# Substitutions in a nanobody against a helical face of a DUF1844 protein

The target was a DUF1844 domain-containing protein from unclassified Desulfuromonas, possibly one domain of a longer chain. Its site posed a mixed chemical problem: a greasy strip along the helices, bordered by acids, arginines and the aromatic residues of a neighbouring helix. A binder had to bury the first without stranding charge against the second. The structures were models, and every verdict on binding came from a computed score of the predicted interface, not from a measurement.

Target sequence: MRISDRYRMVFDAISGHLARMRQAEQEKTAGVLDCIANAVSELRAQLETVGEIPQIKLEQRLAPILLSVHALLDRARVLLEADGCNDDAAAIWELEQQIYRLLNDL

Starting nanobody: QVQLQESGGGLVQAGGSLRLSCAGSGRTSSIFLVAWFRQAPGKEREFVSSILRRSGLIVYRDSVKGRFTIARDNAANAVYLQMNSLKPEDTAVYYCAALDRETRSFYWGQGTQVTVSS

Predicted complex (target, then binder):
């Protein structure tokens, strides 16, 4: 599977999770939804052009984005754990693992 | 688990320089990369620079390219961030973070304050 396809899959997974959290209509820790929304926004900035990145440039172009996304998701997970929202925190952890695997394969 | 300690922050005038240090201790053999992040008041934490442990590949946020230099000293088990031509917008708490290959988690230092006055 190409890196660009995996990038789009990660974007879809994180975007989908954000949508599900918003639909839950429960008050969350301030900043959780903002962290995840910012992560989606970071990924979206490269989304349409990720398939055009030459193989030799992938790490240079994608690592800053993926590292920023990982940090934002990790902050969201920590906030969720602090509020006792352990199911949501575990879901964010799984999304962080997808980011890590993509980083490791660049 | 790895433990990280930042140092070298402070107050500096615009155009000045600072050098931040990130000293690592504990289990460091599985560290995939070390990164610097920063967080200004009212903003989310943002990526600044990273260096891969094995290859030494370096990545910078575009806004700091040419002004900041990341380097490592494997003998001292440390990573440095040389910050030149500092601007007021560089004012932030700077965090060192290590991404562990085995746990697949970031481990964070406590941060060091950098304040750039005009």
């Amino acid at each position: 599977m190409r890196i660009s396809d995996r990038y789009r899959m990660v974007f879809d997974a994180i975007s989908g999770h954000l949508a599900r959290m918003r639909q839950a209509e429960q008050e969350k820790t301030a900043g959780v939804l903002d962290c995840i929304a910012n992560a989606v926004s970071e990924l979206r900035a490269q989304l349409e052009t990720v398939g055009e990145i030459p193989q030799i440039k992938l790490e240079q172009r994608l690592a800053p984005i993926l590292l920023s996304v990982h940090a934002l998701l990790d902050r969201a997970r920590v906030l969720l754990e602090a509020d006792g929202c352990n199911d949501d925190a575990a879901a964010i952890w799984e999304l962080e693992q997808q980011i890590y695997r993509l980083l490791n394969d660049l | 688990q790895v433990q990280l300690q930042e140092s070298g922050g402070g107050l500096v005038q615009a155009g000045g320089s600072l050098r931040l240090s990130c000293a690592g201790s504990g289990r460091t053999s599985s560290i995939f990369l070390v990164a610097w992040f920063r967080q200004a008041p009212g903003k989310e934490r943002e990526f600044v620079s990273s260096i891969l442990r094995r290859s030494g590949l370096i990545v910078y946020r575009d806004s700091v390219k040419g002004r900041f230099t990341i380097a490592r000293d494997n003998a001292a088990n440390a990573v440095y961030l040389q910050m030149n031509s500092l601007k007021p917008e560089d004012t932030a708490v700077y965090y060192c973070a290590a991404l562990d290959r085995e746990t697949r988690s970031f481990y964070w230092g406590q941060g060091t304050q950098v304040t750039v006055s005009s």

Residues are numbered sequentially along each chain, not by an antibody scheme. The target's greasy strip comprised P64, L67 and A71, with E59 at one end and D74, R75 and R77 towards the other; W93, Q97 and Y100 lined the adjoining helix. In the starting model, the binder's framework residues F37, F47 and W108 lay on the strip, its CDR1 contributed F32 and L33, and its CDR3 contributed L99, R104 and F106. Each variant below carried one substitution in the working design, meaning the best design up to that point.

## 1. F32V

F32, in CDR1, rested against the target's L103 and N104. The substitution replaced its aromatic ring with a small, branched greasy side chain.

Note on F32V: predicted binding went down, and the working design was kept. The model gave no trustworthy placement for V32, so its contacts could not be read. Loss of the ring's size is a plausible cause.

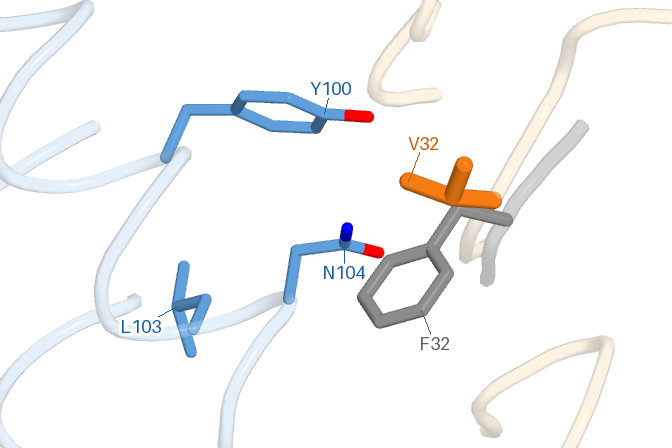
F32V in close-up, with the old side chain in gray, the new one in orange and the target's Y100, L103 and N104 in blue. The close-ups each come from a single predicted structure, whose polar contacts are dashed; some don't hold up in repeat predictions, and the text doesn't count them.

## 2. F32Y

The same CDR1 residue, still in contact with L103 and N104, was changed to tyrosine, which kept the ring and added a hydroxyl group.

It was through F32Y that the binder was modified, and its predicted affinity for the target fell. The working design again stood. Y32 had no reliable modelled position either; perhaps the added polar group suited this spot poorly.

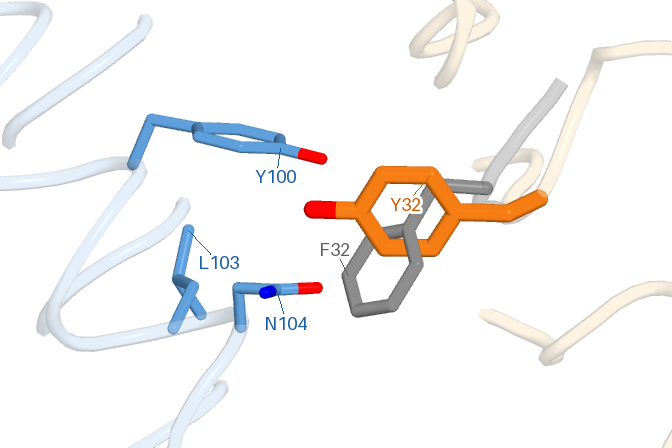
F32Y laid onto the earlier design's pose, with the target's Y100, L103 and N104.

## 3. F106W

F106, in CDR3, covered the target's L67 and H70. Tryptophan offered a wider aromatic surface and a polar ring nitrogen.

The short version for F106W: likely better binding, according to the prediction. It became the working design. W106 still covered L67 and H70, extended to A71 and D74, and hydrogen-bonded to H70, while its backbone hydrogen-bonded to D74. Elsewhere, the binder's E44 met N38, V59 met A63, and S105 hydrogen-bonded to R77. The larger aromatic surface probably helped.

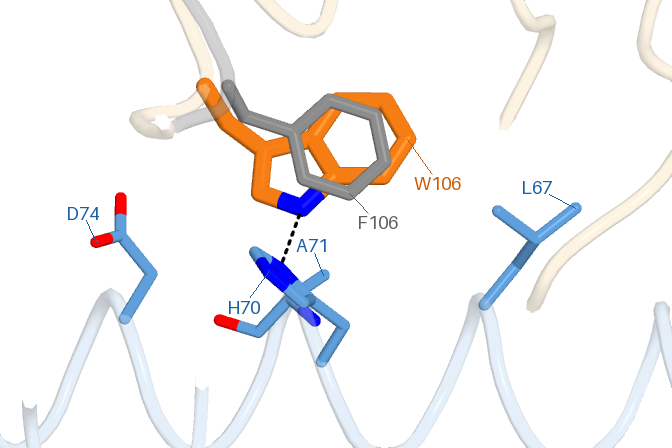
F106W in close-up, with the target's L67, H70, A71 and D74.

## 4. L52K

L52, in CDR2, had no steady contact with the target, although the acidic E59 lay nearby. Lysine exchanged a greasy side chain for a long, positively charged one.

On the predictions, I'd call L52K a clear winner for binding the target, with a large gain. It was carried forward. K52 formed a salt bridge with E59, and this pairing of opposite charges is the likely reason.

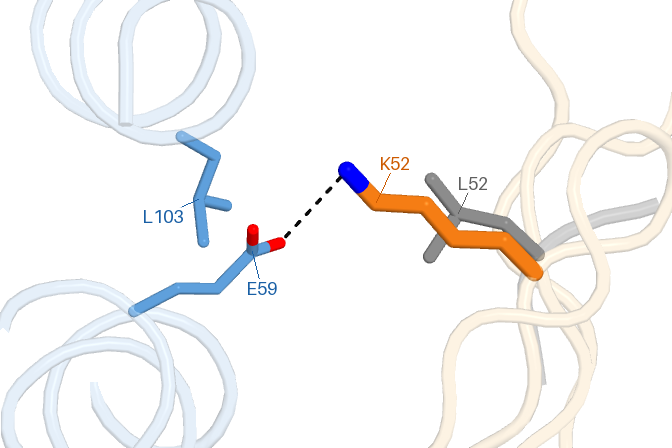
L52K in close-up, with the target's E59 and L103.

## 5. W106K

W106 now lay across L67, H70, A71 and D74, with its side chain bonded to H70 and its backbone to D74. Lysine put a flexible positive charge in place of the rings.

Note on W106K: predicted binding went down sharply, so the working design was retained. No dependable pose emerged for K106. Lysine's lack of an aromatic surface probably mattered on this largely greasy patch.

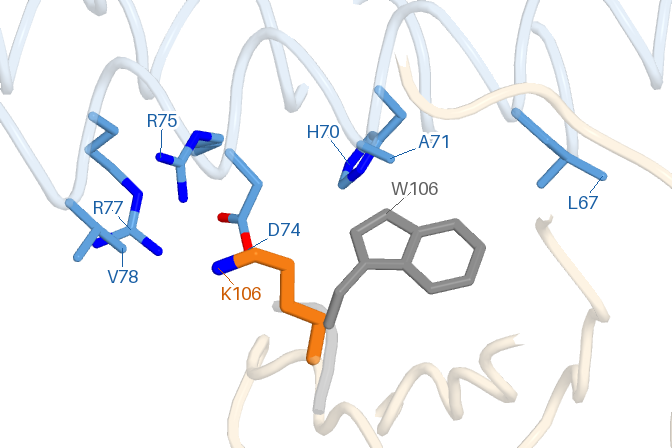
W106K laid onto the earlier design's pose, with target residues including L67, H70, A71, D74, R75 and R77.

## 6. S50I

S50, a small polar residue in CDR2, only grazed the target's L67. Isoleucine was larger and greasy.

It was through S50I that the binder was modified, and its predicted affinity for the target fell steeply. The working design did not change. I50 did settle against L67, but the binder's F47 lost its contact with that same residue and V59 lost A63. The added bulk may have disturbed neighbours that already served the strip.

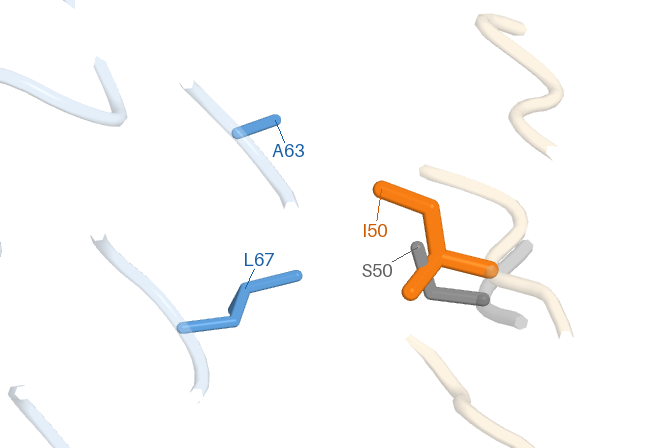
S50I in close-up, with the target's A63 and L67.

## 7. S105F

S105, in CDR3, hydrogen-bonded to the target's R77. Phenylalanine gave up that polar group for a large ring.

The short version for S105F: likely no real change in binding, as modelled. The working design was retained. F105 lay against R77 and W93, while the backbone bond from W106 to D74 disappeared. New aromatic contact may have offset the lost hydrogen bonds.

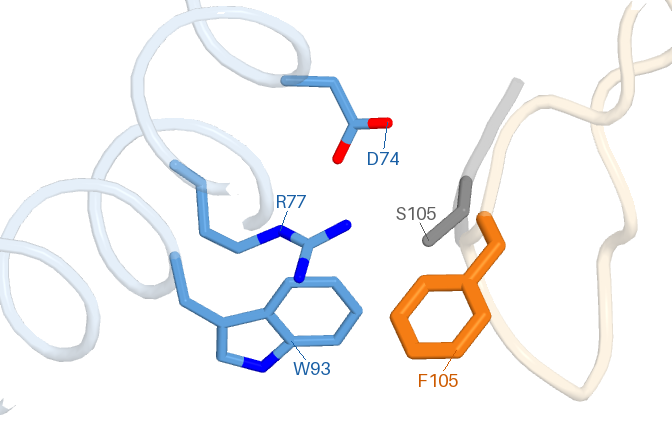
S105F in close-up, with the target's D74, R77 and W93.

## 8. T103V

T103, in CDR3, made only slight contact with the target's W93. Valine was similar in size but lacked the hydroxyl.

On the predictions, I'd call T103V neutral for binding the target, and it was not carried forward. V103 touched W93 just as lightly. S105 gained a hydrogen bond to D74, whereas W106 lost its packing against H70. A marginal contact left little for the substitution to alter directly.

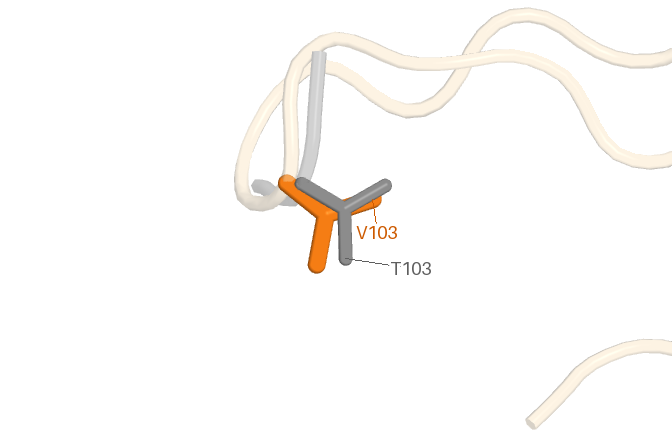
T103V in close-up, with no target residue near enough to be drawn.

## 9. R101M

The binder's R101, in CDR3, brushed the target's Y100. Methionine removed the positive charge but kept a long, flexible side chain.

Note on R101M: predicted binding stayed about where it was, and so did the working design. M101 made the same light contact with Y100, which suggests that the charge contributed little here.

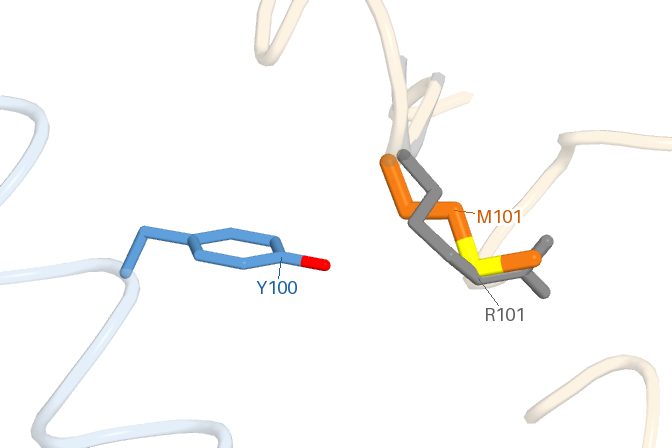
R101M in close-up, with the target's Y100.

## 10. R104G

R104, in CDR3, lay along W93, Q97 and Y100 and hydrogen-bonded to Q97. Glycine removed the entire side chain.

It was through R104G that the binder was modified, and its predicted affinity for the target fell. The working design was kept. G104 had only faint contact with H70, D74, W93 and E96. The binder's R101 moved onto Y100, but L99 lost its hold there. Missing side-chain contacts are the simplest explanation.

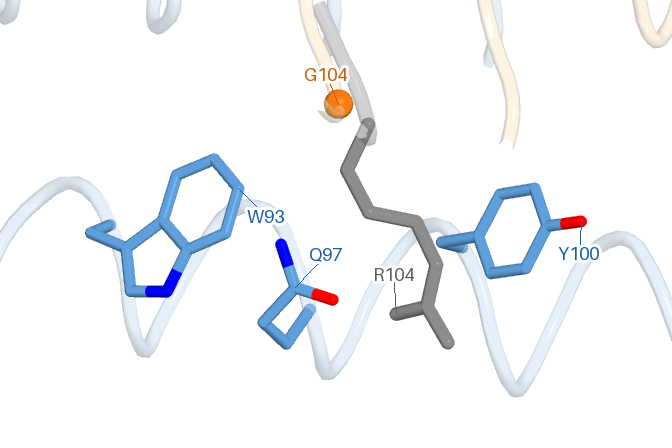
R104G in close-up, with the target's W93, Q97 and Y100.

## 11. W106R

W106 still spanned L67, H70, A71 and D74, with its two hydrogen bonds. Arginine was long and polar, with a positive charge but no aromatic ring.

The short version for W106R: likely much worse binding, as computed, and the working design stood. R106 kept contact with L67, H70 and A71 and hydrogen-bonded to the backbone of L67, but the links to D74 and the bond to H70 were gone. F32 and K52 gained contacts with N104 and E59; F37 exchanged A71 for L67; E44 lost N38 and V59 lost A63. The charged chain was probably a poor substitute for a broad aromatic surface.

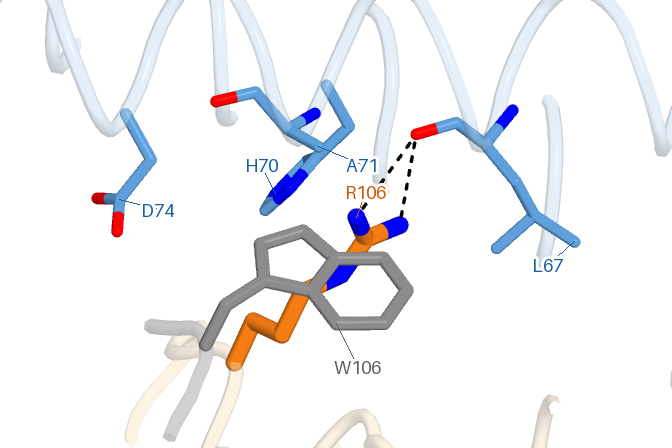
W106R in close-up, with the target's L67, H70, A71 and D74.

## 12. K52Y

K52, in CDR2, held its salt bridge with the target's E59. Tyrosine replaced the charge with an uncharged aromatic side chain.

On the predictions, I'd call K52Y a loser for binding the target; lysine stayed in the working design. Y52 made only weak contact with E59, A63 and L103. Loss of the opposite charge facing E59 likely accounts for the drop.

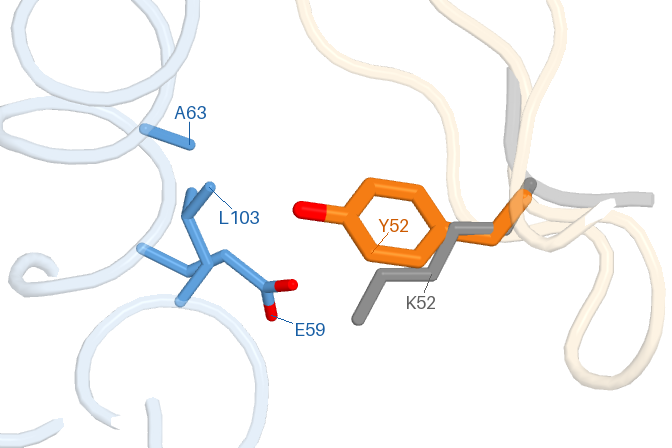
K52Y in close-up, with the target's E59, A63 and L103.

## 13. L99Q

L99, in CDR3, pressed against the target's Y100. Glutamine was of similar size but polar.

Note on L99Q: predicted binding went down by a wide margin, and the working design was kept. Q99 hydrogen-bonded to H70 but no longer lay against Y100. That polar bond apparently did not repay the lost greasy contact.

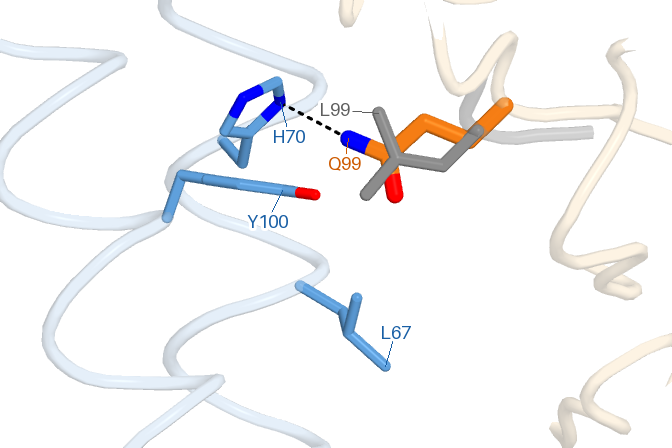
L99Q in close-up, with the target's L67, H70 and Y100.

## 14. S105D

S105 hydrogen-bonded to R77, with D74 also close by. Aspartate brought a negative charge between these two oppositely charged target residues.

It was through S105D that the binder was modified, and its predicted affinity for the target fell. It was not adopted. D105 formed a salt bridge with R77 but sat near the like-charged D74, and W106 lost its backbone bond to D74. Repulsion from D74 may have outweighed the new attraction.

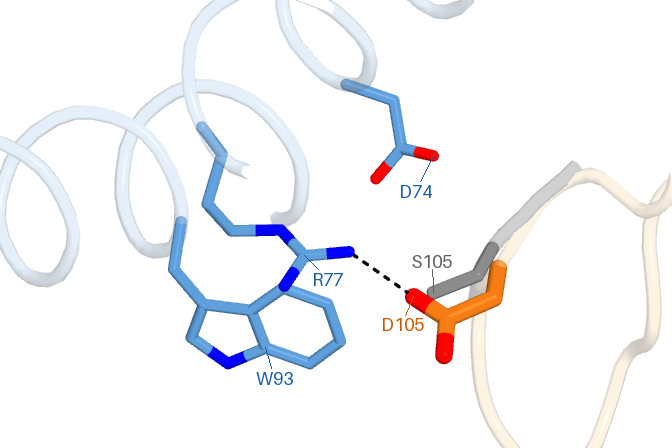
S105D in close-up, with the target's D74, R77 and W93.

## 15. S105I

At the same CDR3 position, with the serine bonded to R77, isoleucine supplied a greasy, uncharged side chain.

The short version for S105I: likely no real change in predicted binding, so serine remained. I105 lay against W93 instead of bonding to R77. One modest contact seems to have replaced another.

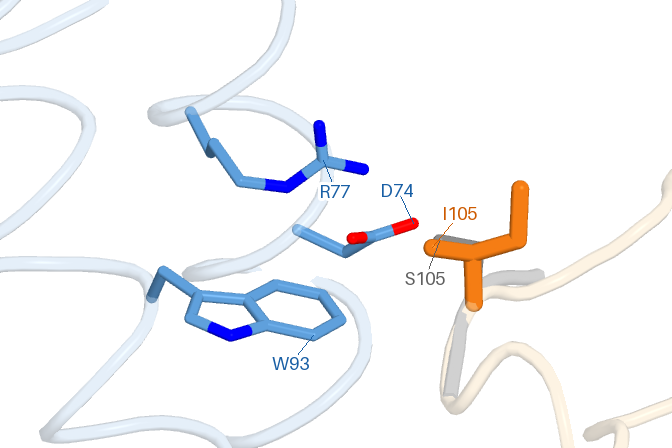
S105I in close-up, with the target's D74, R77 and W93.

## 16. W106Y

W106 covered L67, H70, A71 and D74. Tyrosine retained an aromatic ring, but a smaller one bearing a hydroxyl.

On the predictions, I'd call W106Y a heavy loser for binding the target, and tryptophan was kept. Y106 lay against H70 and A71 and hydrogen-bonded to the backbone of L67, without reaching D74. F37 gained L67, while the binder's R104 lost W93 and came near the target's like-charged R101. The smaller aromatic surface is a likely cause.

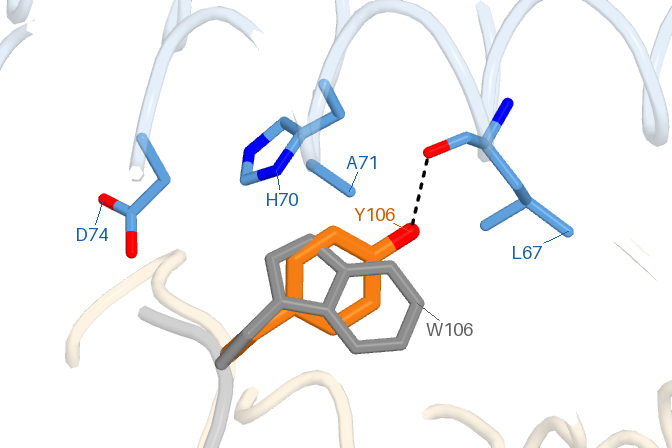
W106Y in close-up, with the target's L67, H70, A71 and D74.

## 17. S29F

S29, in CDR1, had no steady contact with the target. Phenylalanine was far larger and greasy.

Note on S29F: predicted binding went up, and the substitution entered the working design. Yet F29 made no steady target contact either, and R104 lost its packing against W93. The contacts do not explain the gain.

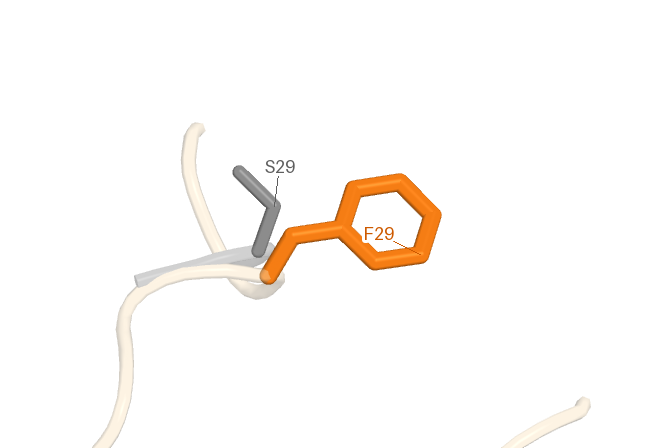
S29F in close-up, with no target residue near enough to be drawn.

## 18. L33I

L33, in CDR1, lay against the target's L67. Isoleucine had the same greasy character and size, with a different branching pattern.

It was through L33I that the binder was modified, and its predicted affinity for the target held steady. Leucine was retained. I33 made the same contact with L67, consistent with so conservative an exchange.

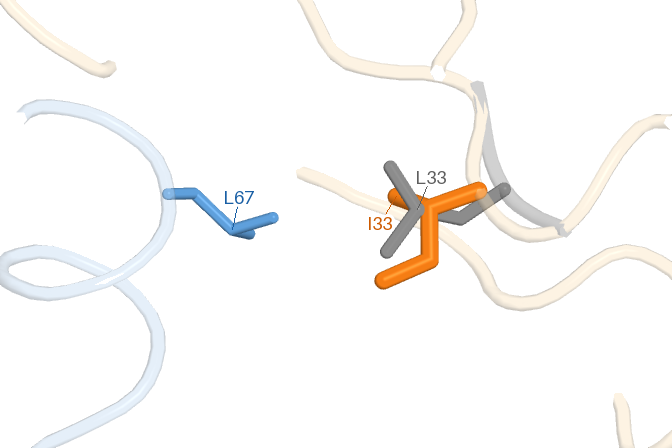
L33I in close-up, with the target's L67.

## The final design

The best design carried S29F/L52K/F106W, and its predicted binding was far better than that of the starting nanobody. Its modelled interface was confident, though whether it binds in reality is unknown.

Final nanobody: QVQLQESGGGLVQAGGSLRLSCAGSGRTFSIFLVAWFRQAPGKEREFVSSIKRRSGLIVYRDSVKGRFTIARDNAANAVYLQMNSLKPEDTAVYYCAALDRETRSWYWGQGTQVTVSS

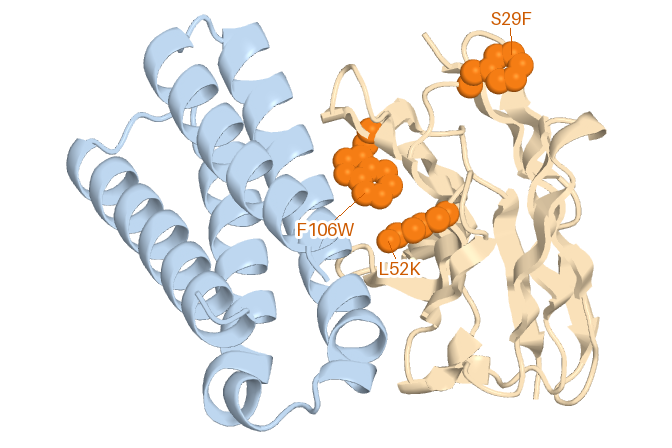
The whole final complex, with the target in pale blue, the binder in pale orange and the side chains that differ from the start as orange spheres.

## What this target wants from a binder

The predictions favor a broad aromatic surface at binder position 106, over the target's L67, H70, A71 and D74. Tryptophan surpassed phenylalanine, tyrosine, lysine and arginine there, so neither a smaller ring nor a positive charge was an adequate replacement.

Position 52 favors a positive charge facing E59: lysine outperformed both leucine and tyrosine. Position 99 favors a greasy side chain against Y100, and position 33 accepted either leucine or isoleucine against L67. Phenylalanine remained the best choice tested at position 32, although the failed alternatives had no reliable poses to explain why. R104 appears useful for its reach to Q97 and Y100, but only its removal to glycine was tested.

Position 105 tolerated serine, phenylalanine and isoleucine; aspartate, close to D74, is best avoided. Position 50 favored small serine over bulky isoleucine, which coincided with lost contacts nearby. Positions 101 and 103 touched the target lightly and tolerated the single change tried at each. Phenylalanine at position 29 is also favored, but without a contact to explain it, that preference is safer kept as an observation than taught as a rule.